Scientist: The target is acylphosphatase from Candidatus Marinimicrobia.

Target sequence: MTDIRLRLSVQGVVQGVGFRWSTKRAADQLNLTGWVRNESDGSVTAEVEGDPGLIQSFIDELETGNRFAHVTRIDKLPVELVHDSSSFHILH

Starting binder: MPLVRLDIRMERRSRNEEKMLKAISVLYRAGATARERTERGDPHPRMTAEVTEEQARAVLEILASND

Here is the predicted structure of the unmutated complex.
């Protein structure tokens, strides 16, 4: 089994609703590493690295886990592994 | 080798979505471009990629697997 790393582009009502904190909480609970950041166009970008099954659970949680957010689209692109053993961070 | 475009849609189930994550990552390691997209209200996650015929065959085996 091989870890993967994805860059996620999350569209919708996802800024100003605590979404980055919800994202970090989900990643921490699943022991995934990476980061999440607001973008100037209103979207949220994240990178997440770990087990593919846990990453799928993380993505499911992003779509449903914040009652104030409304996710309309997620684009998922593979990126190079970082092999970072630190936790998941909110970038500002 | 010439590139072809894959454009694959599957039923929205955790198993299928996980297979698509694995598939795009396998393609990335082989040097191809690939992505997956899900949209609200669309019951079919979509995988797109630009690949050789050999890479396309490998991906279809991943998506068709029963594990």
């Amino acid at each position: 089994m091989t870890d993967i790393r994805l860059r996620l582009s999350v569209q919708g009502v996802v800024q100003g609703v605590g979404f980055r904190w919800s994202t970090k909480r989900a990643a921490d609970q699943l022991n995934l590493t990476g980061w999440v950041r607001n973008e100037s166009d209103g979207s949220v970008t994240a990178e997440v690295e770990g087990d593919p099954g846990l990453i799928q659970s993380f993505i499911d949680e992003l779509e449903t886990g914040n009652r104030f957010a409304h996710v309309t689209r997620i684009d998922k692109l593979p990126v190079e592994l970082v092999h970072d053993s630190s936790s998941f961070h909110i970038l500002h | 080798m010439p590139l072809v475009r894959l454009d694959i849609r599957m039923e929205r189930r955790s198993r299928n979505e996980e297979k698509m994550l694995k598939a795009i990552s396998v393609l990335y390691r082989a040097g191809a471009t690939a992505r997956e997209r899900t949209e609200r209200g669309d019951p079919h996650p979509r995988m797109t990629a630009e690949v050789t015929e050999e890479q396309a065959r490998a991906v279809l085996e991943i998506l068709a697997s029963n594990d």

Colleague: Every structure and binding outcome here is predicted, not measured.

Scientist: With the starting binder as the baseline, what does E18R/E39D do?

Colleague: Predicted affinity falls sharply. In the binder's first helix, Glu18 rests against target Pro52 and Gly53, whereas arginine lies against Gly53 and Gln56. In its second strand, Asp39 forms a salt bridge with target Arg73, where glutamate only packed. Elsewhere, binder Leu21 loses target Ile59, and binder Arg35 loses its bridge to target Asp75, which may outweigh that gain.

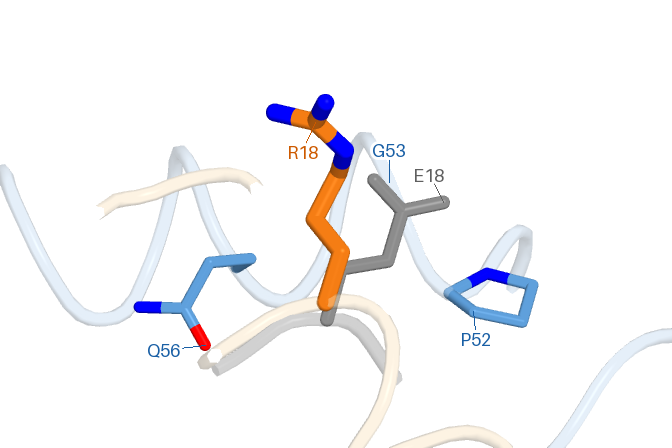
E18R beside target Pro52, Gly53 and Gln56, with the old side chain gray, the new one orange and target residues blue. Dashes in these pictures mark polar contacts in a single prediction; the description keeps to bonds found in a majority of the models.

Scientist: What about E18I/R37N/E39P?

Colleague: It is a far poorer predicted binder, with no reliable placement on the target. Binder Arg37 normally pairs with target Asp75, a charge interaction asparagine cannot supply. Proline may also distort the strand, but the edits' effects cannot be separated.

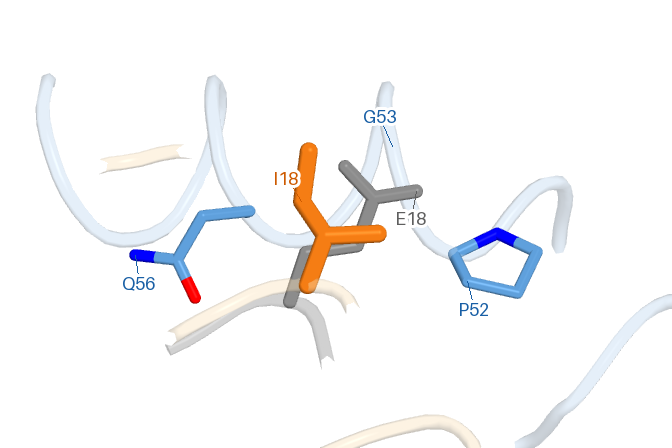
E18I near target Pro52, Gly53 and Gln56.

Scientist: And L21N/Y28F/E36V?

Colleague: This variant is favored by the calculation and becomes the baseline. Binder Leu21 sat against target Leu6, Gln56 and Ile59. Asparagine still touches Leu6 and hydrogen-bonds to target Gln56 and Lys76, which suggests a partly polar site. Binder Phe28 keeps the ring's packing on target Pro78, Val79 and Glu80 without tyrosine's hydrogen bond. Binder Val36 retains the backbone bond to target Lys76, whose salt bridge passes to binder Glu17. No edit alone can take the credit.

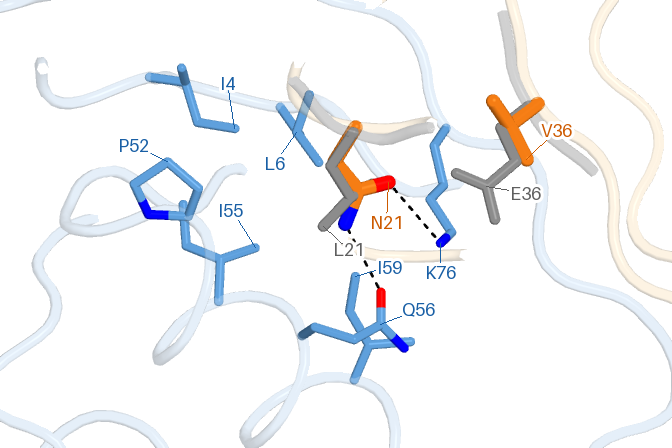
L21N/E36V with target residues including Leu6, Gln56, Ile59 and Lys76.

Scientist: How does S14D/A34P/R40N fare?

Colleague: It is strongly disfavored by the calculation, and the docking is uncertain. Binder Ser14 hydrogen-bonds to target Asp60, which would probably repel aspartate. Binder Arg40, in a loop, engages target His70, Val71 and Thr72, perhaps beyond asparagine's reach, while proline could disrupt the second strand.

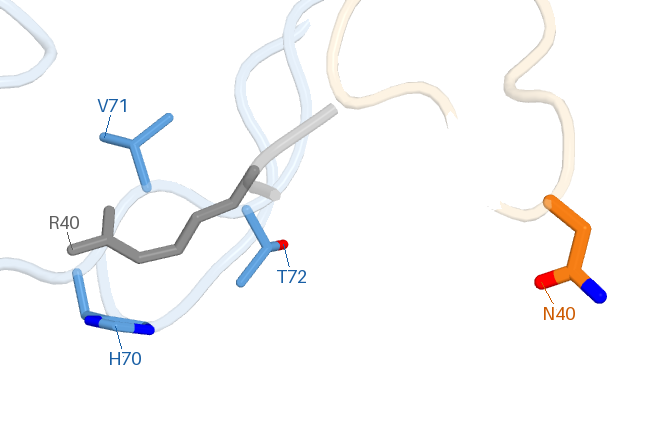
R40N overlaid on the baseline pose, by target His70, Val71 and Thr72.

Scientist: What happens with S25T/M47L?

Colleague: Predicted affinity rises, and both edits join the baseline. Binder Thr25 meets target Ile4 as serine did, and its extra methyl may suit that nonpolar neighbor. Binder Arg29 regains a hydrogen bond to the target's Asp3 backbone, while binder Ile24 loses target Leu6. Position 47, in the binder's third strand, has no stable target contact either way, so any contribution is presumably indirect.

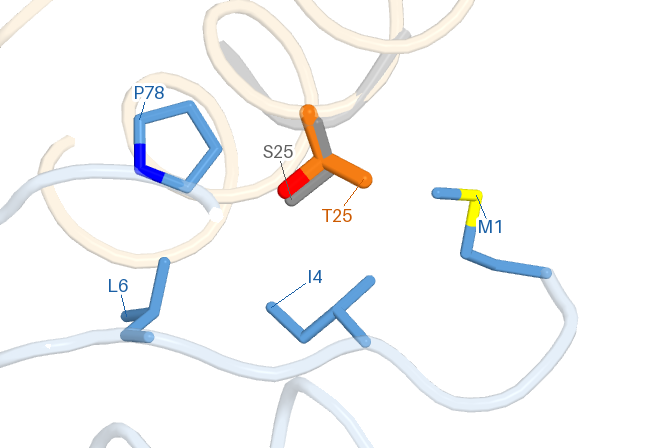
S25T among target Met1, Ile4, Leu6 and Pro78.

Scientist: And K22I/T38V/E39D?

Colleague: These edits are computed to be very unfavorable, leaving no trustworthy complex. In the baseline, binder Lys22 leans on target Pro52, binder Thr38 pairs backbones with target Ile74, and binder Glu39 bridges to target Arg73. Any of these could be disturbed.

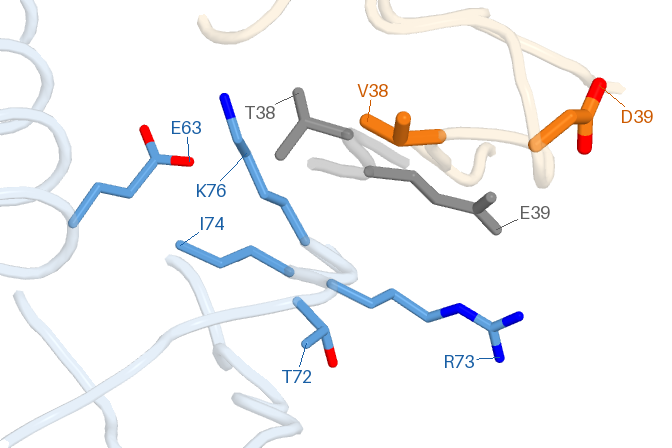
T38V/E39D superimposed on the baseline pose, near target Arg73, Ile74 and Lys76.

Scientist: What does T38V/R46V give?

Colleague: A much poorer predicted binder, again without a clear placement. Binder Arg46 has no lasting target contact, though it could support the fold. Valine resembles binder Thr38 in shape and could make the same backbone bond, so the contacts do not explain the loss.

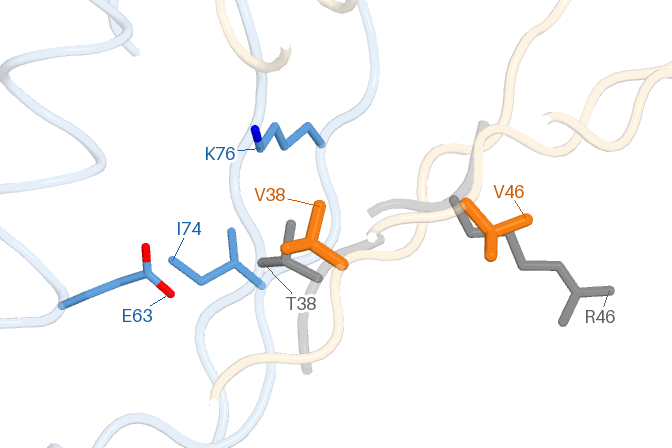
T38V/R46V on the baseline pose, with target Glu63, Ile74 and Lys76.

Scientist: How about E18N/F28Y/T38Q?

Colleague: Predicted affinity falls. Binder Gln38 keeps the backbone pairing and adds a hydrogen bond to target Lys76, and binder Tyr28 packs as phenylalanine did. But binder Asn18 touches only target Pro52, giving up glutamate's contact with Gln56 and its bond to the Gly53 backbone. The salt bridges of binder Glu17 and Glu39 also disappear, probably adding to the cost.

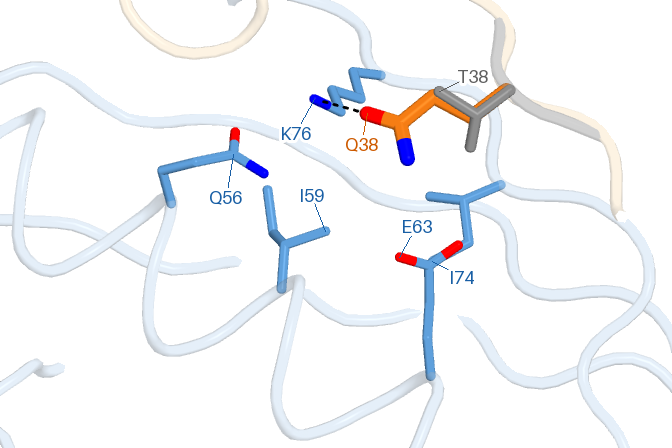
T38Q with target residues including Glu63, Ile74 and Lys76.

Scientist: What comes of N21D/A34R/R35A?

Colleague: It is heavily disfavored by the calculation, with no dependable pose. Binder Asp21 would put a charge beside nonpolar target Leu6. Binder Arg34 adds bulk where alanine just grazes the target, and removing binder Arg35 sacrifices a bridge to target Asp75 and packing on Leu77. Each is a plausible cause.

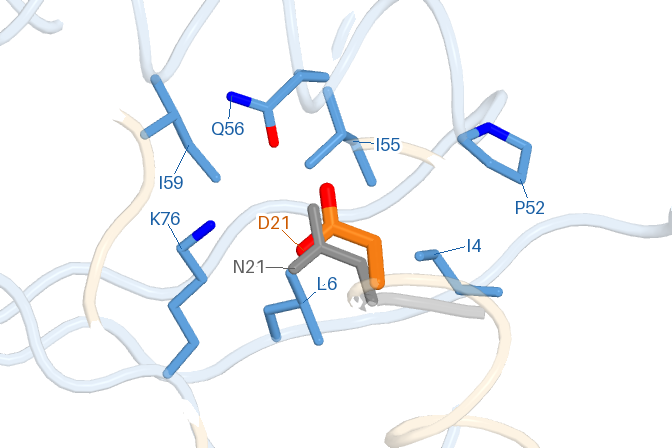
N21D placed on the baseline pose, near target Leu6, Gln56 and Lys76.

Scientist: And E18R/A56R?

Colleague: Predicted affinity is essentially unchanged, so the baseline stays. Binder Arg18 still lies against target Pro52 and Gly53, though it loses the backbone hydrogen bond and target Gln56. Binder position 56, in the second helix, makes no steady contact. This hints that E39D was the trouble in E18R/E39D, although the baseline differed then.

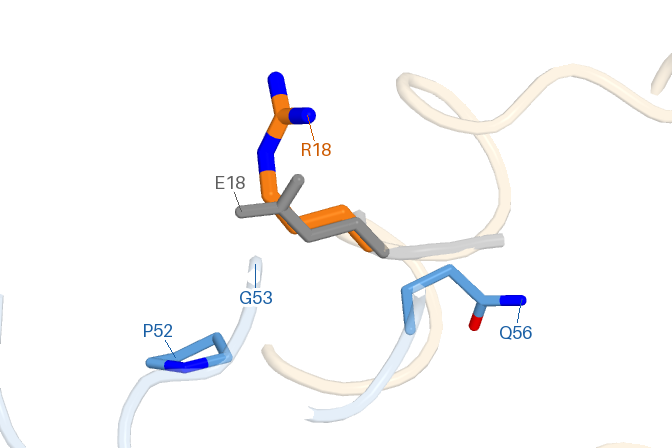
E18R alongside target Pro52, Gly53 and Gln56.

Scientist: What about N21D/T25S/F28H?

Colleague: That combination is computed to be highly unfavorable, and its position on the target is unresolved. Aspartate again brings charge toward target Leu6, serine removes a methyl beside target Ile4, and histidine offers target Pro78 and Val79 a more polar ring. Together they probably weaken the helix's nonpolar packing.

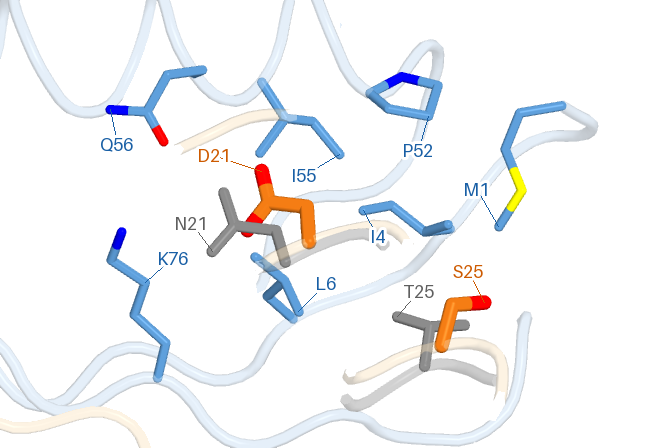
N21D/T25S overlaid on the baseline pose, by target Ile4, Leu6, Gln56 and Lys76.

Scientist: How does T38V/A56R do?

Colleague: Predicted affinity falls steeply, and no convincing complex forms. Since A56R is tolerated alongside E18R, T38V is the likely cause, in keeping with every variant carrying it. Threonine and glutamine both preserve the pose, so polarity may matter here, though the backbone bond to target Ile74 does not show why.

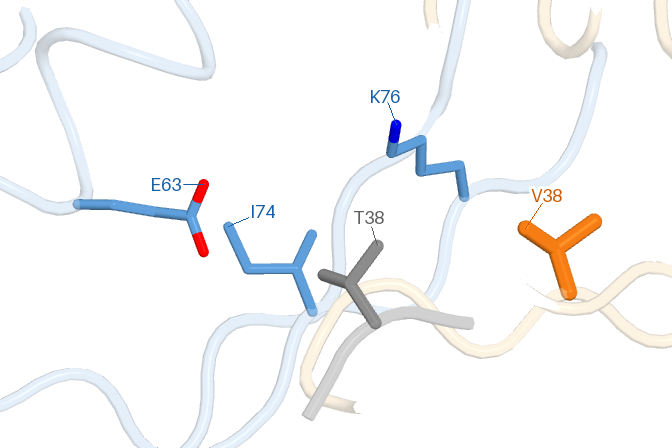
T38V on the baseline pose, near target Glu63, Ile74 and Lys76.

Scientist: And E17Q/E18L/F28V?

Colleague: This is a far poorer predicted binder. Binder Gln17 makes a hydrogen bond to target Lys76 in place of a salt bridge. Binder Leu18 retains only target Pro52, and binder Val28 reaches target Pro78 but no longer Val79 or Glu80. The losses along the helix may add up.

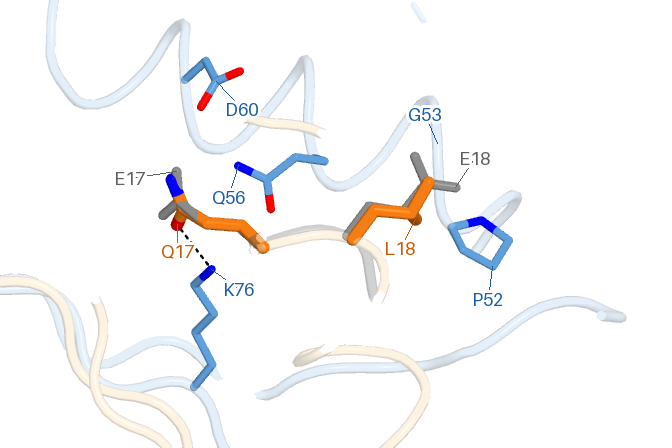
E17Q/E18L with target Pro52, Gly53, Gln56, Asp60 and Lys76.

Scientist: What is the effect of R37M/E39K?

Colleague: It is strongly disfavored by the calculation and cannot be placed reliably. Binder Arg37 and Glu39 complement target Asp75 and Arg73, respectively. Methionine removes the first charge pairing, and lysine would set a positive charge against Arg73, so matching charges across the strands appears important.

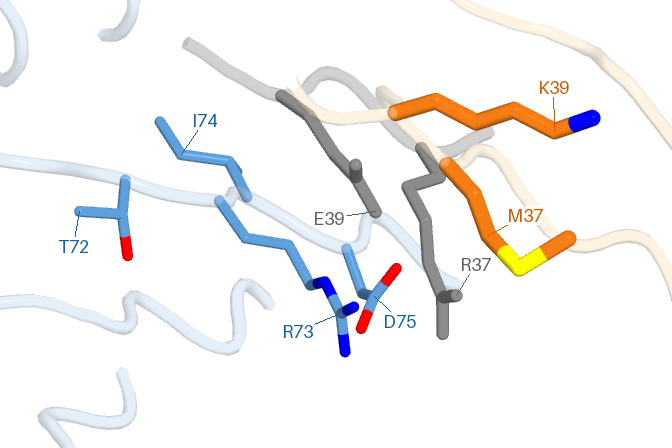
R37M/E39K superimposed on the baseline pose, beside target Thr72 through Asp75.

Scientist: How about E18Q/K22L/E39L?

Colleague: Predicted affinity falls a long way, and the binder shifts. None of the edited residues keeps a stable contact, leaving behind the target's Pro52 patch and Arg73. Binder Asn21 also loses its bond to target Lys76, and binder Arg35 and Arg37 lose their bridges to target Asp75, so both helix and strand are affected.

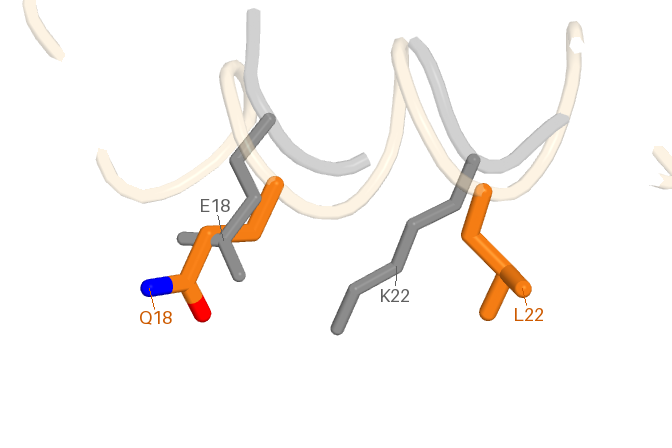
E18Q/K22L with the baseline binder laid onto the new pose, where no target residue is near enough to draw.

Scientist: What does E17D/E18D do?

Colleague: It makes a poorer predicted binder. Both side chains keep their charge but shorten. Binder Asp17 loses the bridge to target Lys76 while staying near the like-charged target Asp60, and binder Asp18 only brushes target Pro52 and Gly53. Binder Ser14 loses its bond to Asp60 too. Reach seems to matter here.

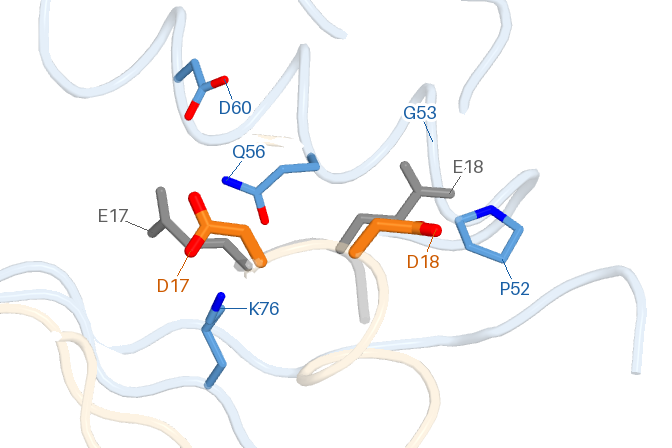
E17D/E18D near target Pro52, Gly53, Gln56, Asp60 and Lys76.

Scientist: And F28Y/R29I?

Colleague: The pair is computed to be unfavorable. Binder Tyr28 covers the same target residues as phenylalanine, but binder Ile29 cannot make arginine's hydrogen bond to the target's Asp3 backbone. That is the visible loss, although a cost from tyrosine remains possible.

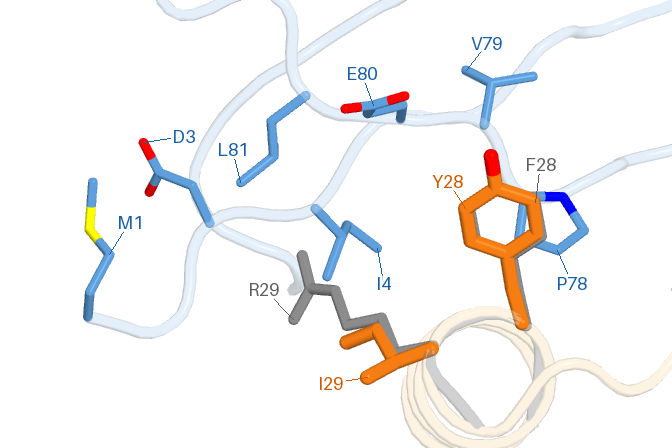
F28Y/R29I with target residues including Asp3, Pro78, Val79 and Glu80.

Scientist: What happens with R12M/E17L/A34W?

Colleague: It is a much poorer predicted binder, with no settled pose. The edits remove the charges that link binder Arg12 to target Glu63 and binder Glu17 to target Lys76. Tryptophan may also crowd target Lys76 through Pro78, which alanine just skims.

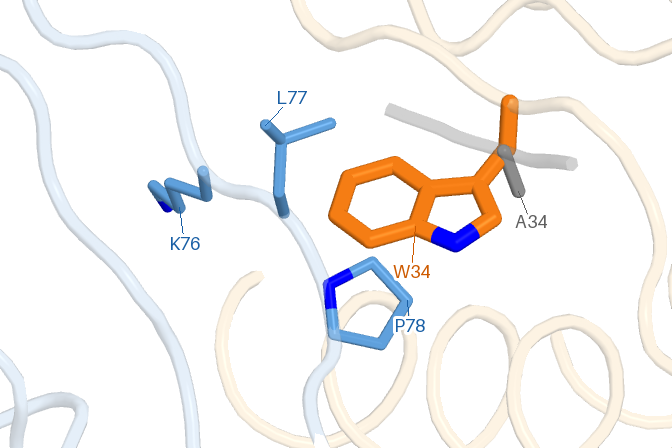
A34W placed on the baseline pose, by target Lys76, Leu77 and Pro78.

Scientist: And E39A/R40K?

Colleague: Predicted affinity falls greatly, and the binding geometry is uncertain. Alanine cannot bridge to target Arg73. Lysine preserves binder Arg40's charge but may not reproduce its hydrogen bonds to target His70 and the Val71 backbone. Either edit could be responsible.

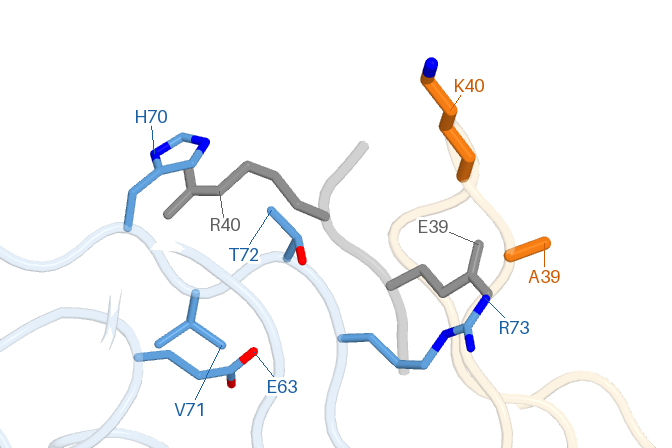
E39A/R40K overlaid on the baseline pose, near target His70 through Arg73.

Scientist: Which design is best overall?

Colleague: The baseline carrying L21N/S25T/Y28F/E36V/M47L. It is a far better predicted binder than the start, with a confidently modelled interface.

Final sequence: MPLVRLDIRMERRSRNEEKMNKAITVLFRAGATARVRTERGDPHPRLTAEVTEEQARAVLEILASND

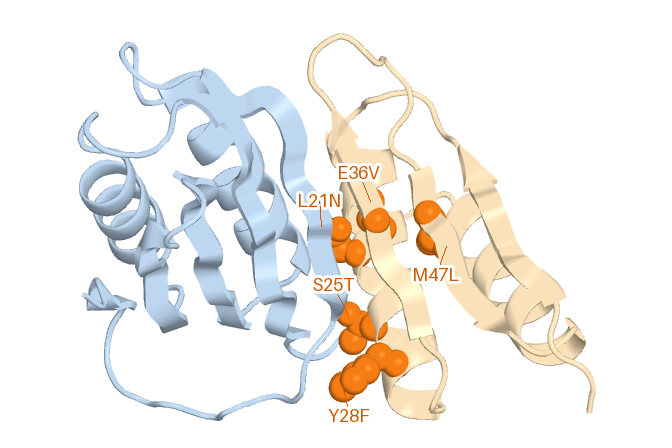
The final complex, with the target pale blue, the binder pale orange and side chains changed from the start as orange spheres.

Scientist: So what does this target want from a binder?

Colleague: The predictions favor a strand and a helix binding together, though edits come in groups, so individual preferences are inferred. Binder positions 36, 38 and 40 pair backbones with target Lys76, Ile74 and Thr72, with valine, threonine and arginine in the favored design. Between them, charges should complement the target: binder Arg35 and Arg37 for target Asp75, and binder Glu39 for target Arg73.

Along the binder's helix, the predictions favor glutamate's reach at 17 for target Lys76, a long polar side chain at 18, and a neutral hydrogen-bonding residue at 21 for target Gln56 and Lys76. Threonine at 25 and phenylalanine at 28 cover target Ile4 and Pro78 through Glu80. Binder Arg12, Ser14 and Arg29 add polar contacts at the ends.

The calculation argues against valine at binder position 38, aspartate at 21, proline in the pairing strand, bulk at 34, shortened glutamates and smaller side chains at 28.